The target is a bacterial glycine zipper family protein.

Target sequence: MKLIIGPNIDEKNVRLDFKASPSKPENIPSYTIKGNKADEFVKEYNAQSERLKTTTKVCVATGGVVGWLAALETLANKTHNKMISAIGFPIGMIAGGIVSSIISYEQKNKLMDKYQVKKYKN

Starting binder: DDKDELKEIIKNNKKKVKKALKKAKKKGNKDAILFAKLAIKVYDDMEKIIDFLLMDDDNYDVRSFLTKIISEILNIIAKIAKALL

Predicted structure:
């Protein structure tokens, strides 16, 4: 979902919303920021979000390959059937997903701190 | 929500793999037994980390992608466990 500039809260502060999508038909009020920083933050946030989609795909794919190779090594003494080591691919993909979630959370928080963005309260 | 969806998928697929494990033990199929036991451990571990995996409430694109991929992975694991029988 894209972040967009919402209504002014007061003379100095603006609300930021996630734009409506087919799965969420209304904008989602999410943050507050100083008005003079809103355009720059929204631009960086949306650019970062696009990069994080790629990072997640890479982490999941890399995790799957590493998980599969690790399973081949660790199960070599337990089975002759290499198809059993296929369990390593799902395990690795899940681990890659965890890594990408940590990266996404940390990068988002770093950007929010840089621009002093706050959660929007009703 | 997506956490509840994943928890339900884990629950349902774990039941399927437990049935496959029982059949594998009855047949003496060592490879099917090993895979089913590993799969059950994956489901148990996944239950423990799901809140951490989806910890960013407003990272909708990443959460949506992860929920979709993990759901497919959890379903495929159960299909492999059955196919090994």
């Amino acid at each position: 979902m894209k972040l967009i500039i919402g209504p002014n809260i007061d003379e100095k502060n603006v609300r930021l919303d996630f734009k409506a999508s087919p799965s969420k038909p209304e904008n989602i009020p999410s943050y507050t920021i100083k008005g003079n920083k809103a355009d720059e933050f929204v631009k960086e946030y949306n650019a970062q979000s696009e990069r994080l989609k790629t990072t997640t795909k890479v982490c999941v794919a890399t995790g799957g390959v590493v998980g599969w190779l690790a399973a081949l090594e660790t199960l070599a003494n337990k089975t002759h059937n290499k198809m059993i080591s296929a369990i390593g691919f799902p395990i690795g993909m899940i681990a890659g997903g965890i890594v990408s979630s940590i990266i996404s959370y940390e990068q988002k928080n770093k950007l929010m701190d840089k621009y002093q963005v706050k959660k929007y309260k009703n | 929500d997506d956490k509840d969806e994943l928890k339900e998928i884990i629950k349902n697929n774990k039941k399927k793999v437990k049935k496959a494990l029982k059949k594998a033990k009855k047949k003496g199929n060592k490879d099917a037994i090993l895979f089913a036991k590993l799969a059950i451990k994956v489901y148990d571990d996944m239950e423990k980390i799901i809140d951490f995996l989806l910890m960013d409430d407003d990272n909708y694109d990443v959460r949506s992608f992860l929920t979709k991929i993990i759901s497919e992975i959890l379903n495929i694991i159960a299909k492999i466990a059955k196919a090994l029988l």

Every structure and binding effect that follows is predicted by a model, and none is an experimental result.

## Round 1: L38R

We begin in the binder's second helix with L38R. The leucine there rests against the target's L75 and I87.

The calculation strongly disfavors this change, and the starting design remains the running best. The model cannot place the altered binder with confidence, so we have no new contacts to inspect. A likely explanation is that a long, charged side chain is costly to bury between hydrophobic neighbors.

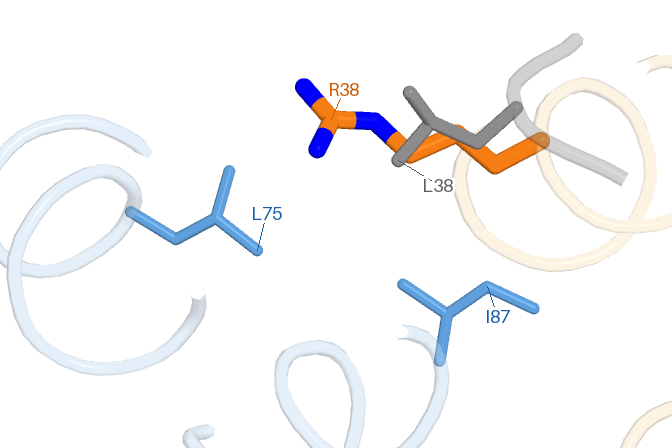
The binder's L38R beside target L75 and I87, with the old side chain gray, the new one orange and target residues blue. Here and below, any dashes link polar atoms that lie close in one sampled model; some don't hold up in repeat predictions, and the text doesn't count them.

## Round 2: D31N and L53D

Both changes fall in the second helix. The binder's D31 hydrogen-bonds to target T79 and touches I84, while its L53 lies against G97 and I98 and makes a backbone hydrogen bond to S101.

The pair scores far below the running best and is dropped. Again, no reliable bound arrangement emerges. Putting a charge on a nonpolar patch makes L53D the natural suspect, but we cannot separate the two effects.

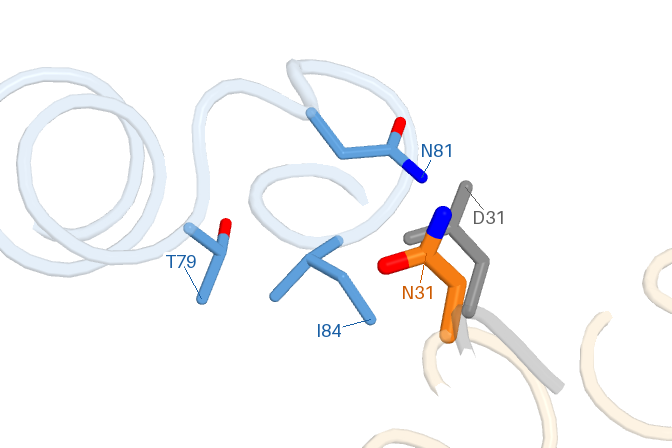
D31N on the binder, with target T79, N81 and I84.

## Round 3: I73G

Moving to the third helix, I73G removes a binder side chain that contacts the target's P90 and M93.

By the model, this design is far more likely to bind, and it becomes the running best. Glycine only grazes P90 and I94, but the whole binder shifts. Its D58 gains a backbone hydrogen bond to target Y31, N59 reaches Y105 and D61 reaches F18, while some second-helix contacts are lost. Glycine usually destabilizes helices, so the gain may come from removing a branched side chain that obstructed a better fit.

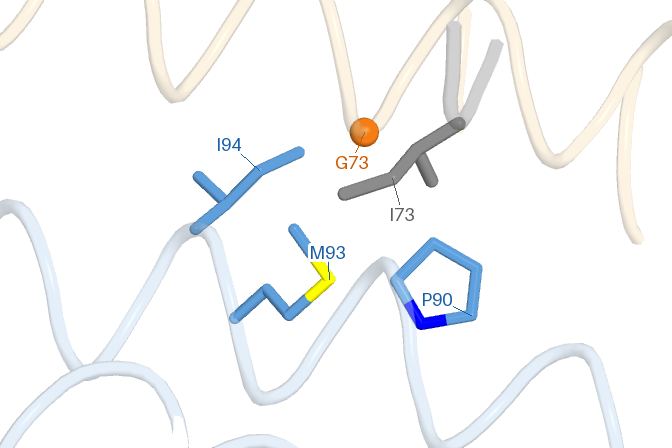
The binder's I73G, facing target P90, M93 and I94.

## Round 4: Y60V and G73W

Now one third-helix residue shrinks and another grows. The binder's Y60 touches target M1, F18 and I28, and its G73 sits lightly by P90 and I94.

The modelled interaction gets much weaker, so neither change stays. Valine keeps only M1, tryptophan meets target F89, P90 and M93, and the binder moves, losing the bond from its D58 backbone to Y31. Lost aromatic contact, added bulk or both could be responsible.

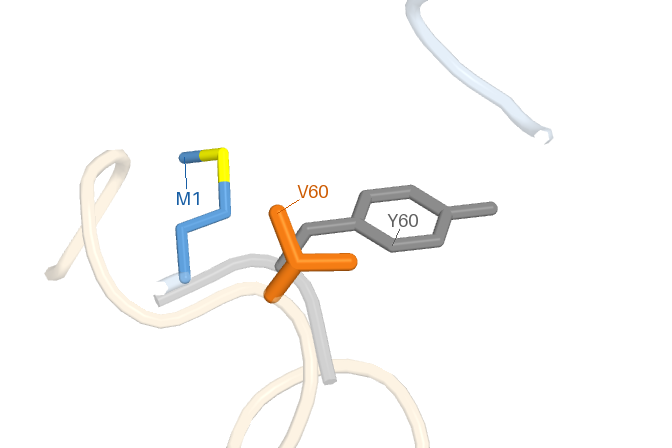
Y60V near target M1, with the old binder overlaid on the new pose.

## Round 5: N59H

N59H lies in the loop between the binder's second and third helices. The asparagine touches target Y105 and hydrogen-bonds to N109.

The calculation favors histidine, and we carry it forward. H59 keeps both partners, adds a hydrogen bond to target Y31, and settles against K108 and M112. Its ring probably suits this mixed site because it offers a flat surface for packing along with nitrogens for hydrogen bonding.

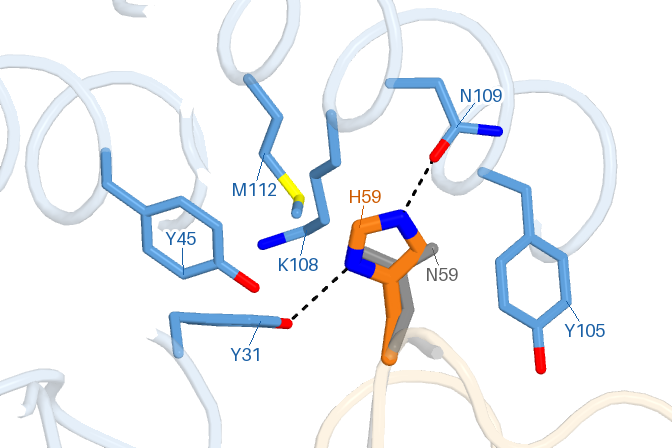
The binder's N59H among target Y31, Y105, K108, N109 and M112.

## Round 6: D1N

At the binder's very first residue we have D1N. The aspartate has no lasting contact with the target.

The design scores about level with the running best, which stays in place. Asparagine finds no steady partner either, so the charge at this tip seems to matter little.

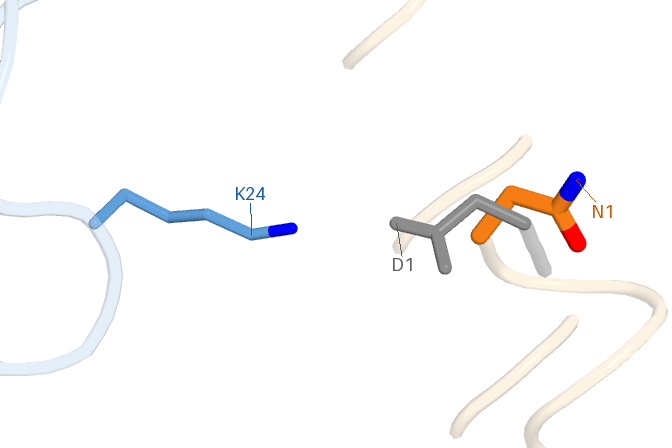
D1N on the binder, shown with target K24.

## Round 7: I69V

I69V trims a single carbon from a side chain in the binder's third helix. The isoleucine contacts target V60.

This design is much less likely to bind, according to the model, and isoleucine stays. Valine touches M93 instead, and the pose shifts. The binder's D56 and D58 gain salt bridges to target K108, but D58 and H59 lose their hydrogen bonds to Y31. Perhaps the longer side chain holds the helix where the loop can reach that tyrosine.

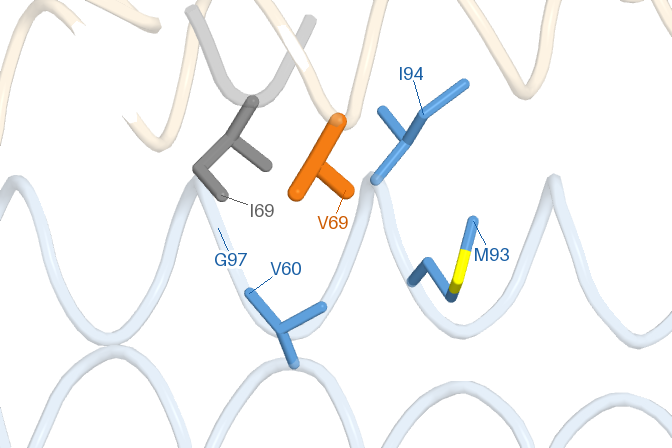
The binder's I69V, with target V60, M93, I94 and G97.

## Round 8: H59L

Back in the binder's loop, we try H59L. Histidine hydrogen-bonds to target Y31 and N109 and lies against Y105, K108 and M112.

Leucine scores below the running best and is set aside. It still touches Y105 and K108, but it loses M112, and its side chain cannot form hydrogen bonds. This suggests that the site rewards polar groups as well as bulk.

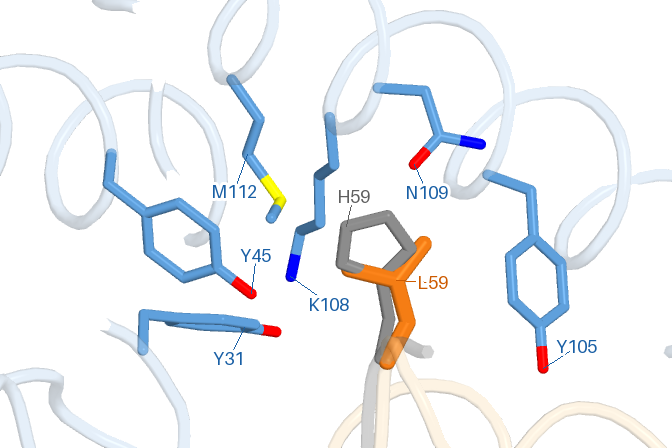
H59L on the binder, surrounded by target Y31, Y105, K108, N109 and M112.

## Round 9: F65M

F65M swaps an aromatic ring for a flexible chain in the binder's third helix. The phenylalanine leans on target T56.

The modelled interaction weakens sharply, and the change is discarded. Methionine keeps T56 and adds K53, so the local contacts do not explain the drop. Farther away, the binder's H59 loses its hydrogen bonds to Y31 and N109 and its contact with M112, which may be the real cost.

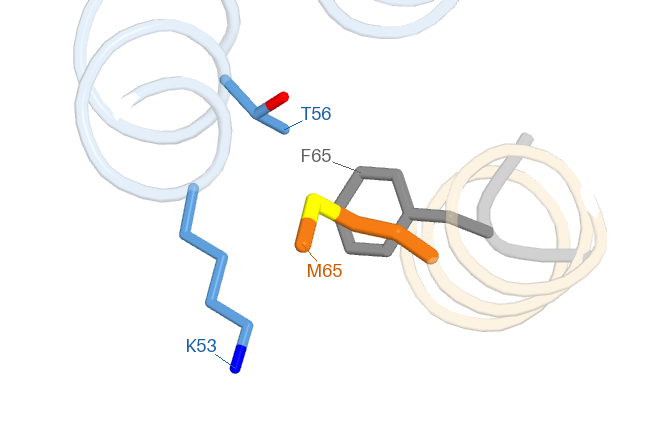
The binder's F65M next to target K53 and T56.

## Round 10: F65E and I80L

Here two third-helix changes arrive together. The binder's F65 touches target T56, and its I80 touches A86.

The pair scores above the running best and takes its place. Glutamate hardly reaches T56, whereas leucine keeps A86 and extends to P90. The binder also gains contacts from L34 to target T79, H59 to N109 and I69 to G97. Leucine may fit this nonpolar stretch better, and glutamate may be comfortable facing solvent, but neither is tested alone, so they share the credit.

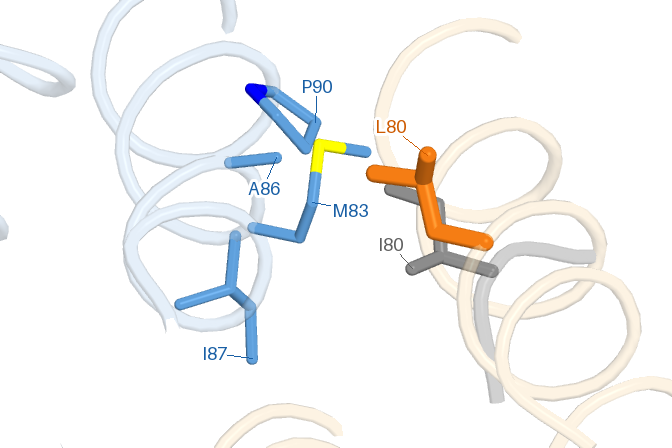
I80L on the binder, alongside target M83, A86, I87 and P90.

## Round 11: D56N

D56N removes a negative charge from the binder's loop, where the aspartate sits against target Y105.

The calculation has no real preference, so we keep aspartate. Asparagine holds the same contact and adds a backbone hydrogen bond to Y105, while binder L80 slips off target P90. Apparently the charge is dispensable, and an extra hydrogen bond need not bring a net gain.

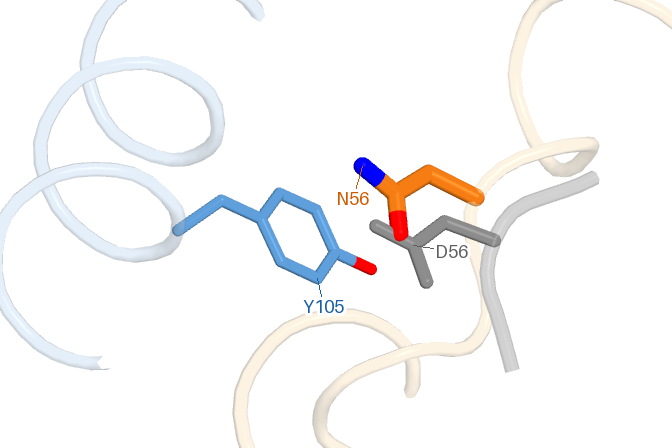
The binder's D56N beside target Y105.

## Round 12: Y60L and L80I

This round replaces the binder's Y60 and restores its original residue at 80. The tyrosine contacts target M1, F18, K24 and I28 and hydrogen-bonds to K24, while L80 touches A86 and P90.

The combination is heavily disfavored by the calculation, and we leave it behind. The pose shifts, with L60 reaching only M1 and I80 moving to target M83. Both replacements of Y60 have now lost the same aromatic contacts, which suggests the tyrosine matters, although each came with a second change.

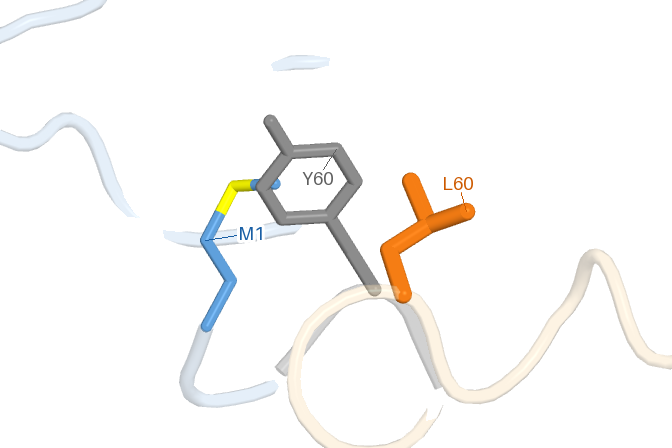
Y60L and target M1, with the earlier binder superimposed on the new pose.

## Round 13: D61M

D61M sits near the start of the binder's third helix. The aspartate touches target F18, hydrogen-bonds to Y45 and forms a salt bridge with K108.

The model rates this design less likely to bind, so D61 remains. Methionine touches M1 and F18 but gives up both polar interactions, and binder H59 loses its bond to target Y31. Added hydrophobic contact seems a poor substitute for a well-placed carboxylate.

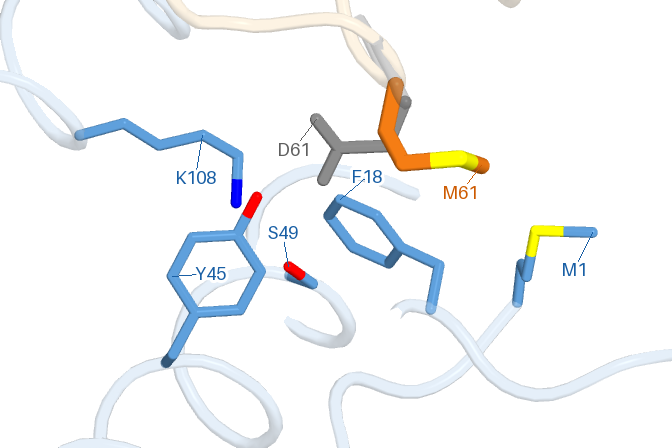
The binder's D61M amid target M1, F18, Y45 and K108.

## Round 14: G73D

We return to the binder's third helix with G73D. Glycine makes only glancing contact with target P90 and I94.

The modelled interaction is essentially unchanged, and glycine stays. Aspartate touches P90, M93 and I94, while binder I76 and L80 lose contact with M93 and P90, respectively. So glycine is not uniquely suitable. The position may simply need something less bulky than isoleucine.

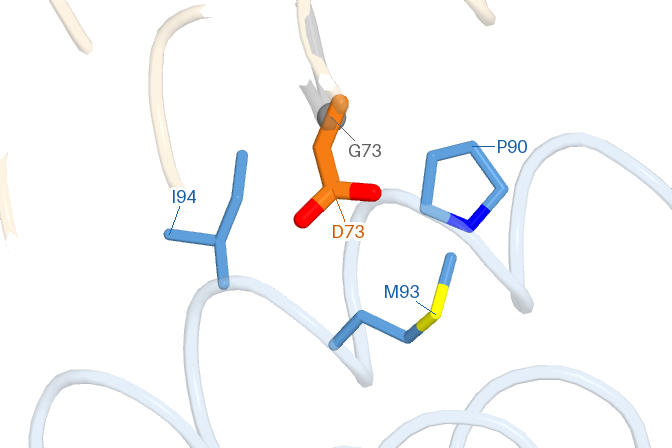
G73D on the binder, opposite target P90, M93 and I94.

## Round 15: L38A

L38A shortens a side chain in the binder's second helix. In the running best, this leucine contacts target L75.

Alanine scores lower and is not kept. It loses L75 and merely brushes I87, and the binder's nearby L34 lets go of target T79. Taken with the arginine result, this suggests the position needs both nonpolar character and enough reach.

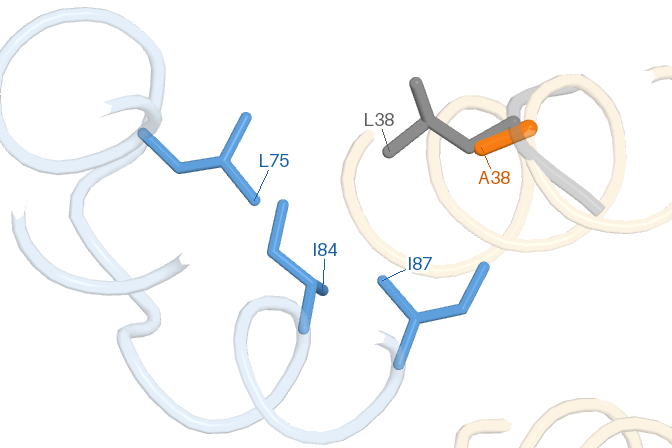
The binder's L38A, with target L75, I84 and I87.

## Round 16: L74M

With L74M we exchange one hydrophobic residue for another in the binder's third helix. The leucine lies against target I94.

The calculation rates the two about equally, leaving the running best as it is. Methionine makes only faint contact with I94, but the binder's I70 now meets that residue, which may compensate.

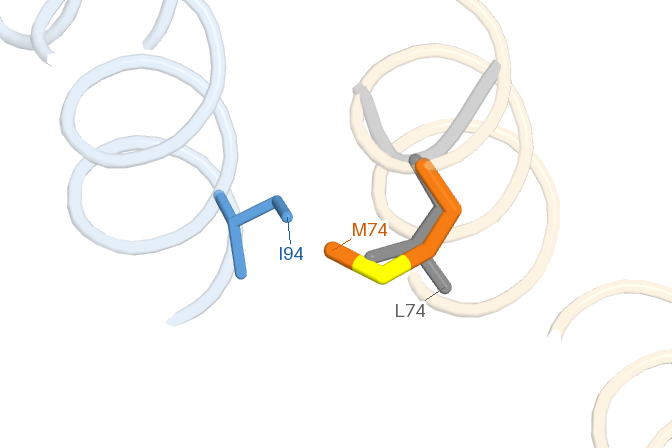
L74M on the binder, near target I94.

## Round 17: D31S

D31S puts a smaller, uncharged residue in the binder's second helix. The aspartate hydrogen-bonds to target T79 and N81 and touches N81 and I84.

By the model, binding is about as likely as before, and aspartate is retained. Serine keeps just the hydrogen bond to N81. A small polar group appears sufficient here, with no need for a charge.

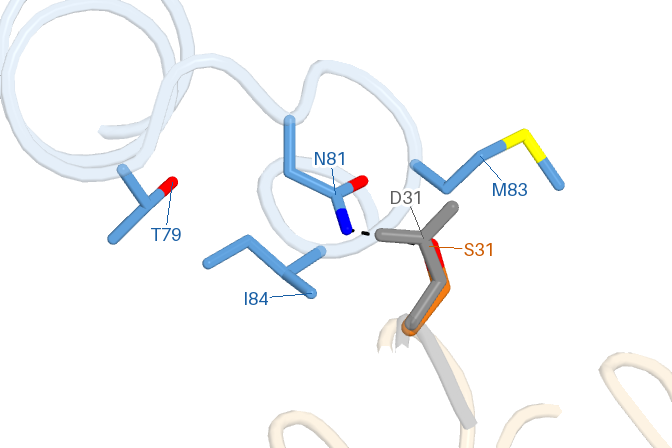
The binder's D31S by target T79, N81, M83 and I84.

## What the predictions favor

The best design overall comes from round 10 and carries N59H, F65E, I73G and I80L. It scores far above the start, and the model is confident in its interface.

Final binder: DDKDELKEIIKNNKKKVKKALKKAKKKGNKDAILFAKLAIKVYDDMEKIIDFLLMDDDHYDVRSELTKIISEGLNIIAKLAKALL

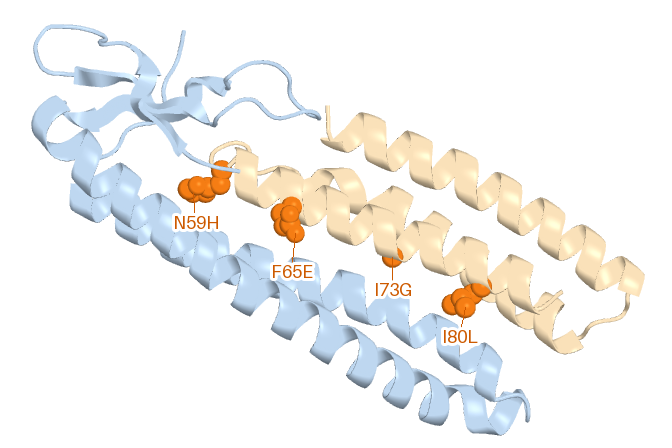
The final complex, with the target pale blue, the binder pale orange and side chains that differ from the start as orange spheres.

Along the target's helical surface from L75 to I98, the predictions favor nonpolar side chains of the right length. Binder L34, F35, L38, V42, M46 and L53 cover it from one helix, and L66, I69, I76, I77, L80 and L84 from the other, though many are never varied. Keep leucine at 38, where arginine and alanine score lower, and isoleucine at 69, where even valine is strongly disfavored. Keep 73 small, as glycine or aspartate.

Around the binder's loop, the predictions favor specific polar partners. Histidine at 59 bonds to target Y31 and N109, and aspartate at 61 engages Y45 and K108, so avoid purely hydrophobic replacements. Between them, tyrosine at 60 spans target M1, F18, K24 and I28 and looks worth keeping, though that evidence comes from paired changes.

Glutamate at 65 and leucine at 80 are favored as a pair, while methionine at 65 is best avoided. Binder positions 1, 31, 56 and 74 tolerate the mild substitutions tried. Finally, watch the loop whenever you alter a helix, because several disfavored changes cost it hydrogen bonds to target Y31 from some distance away.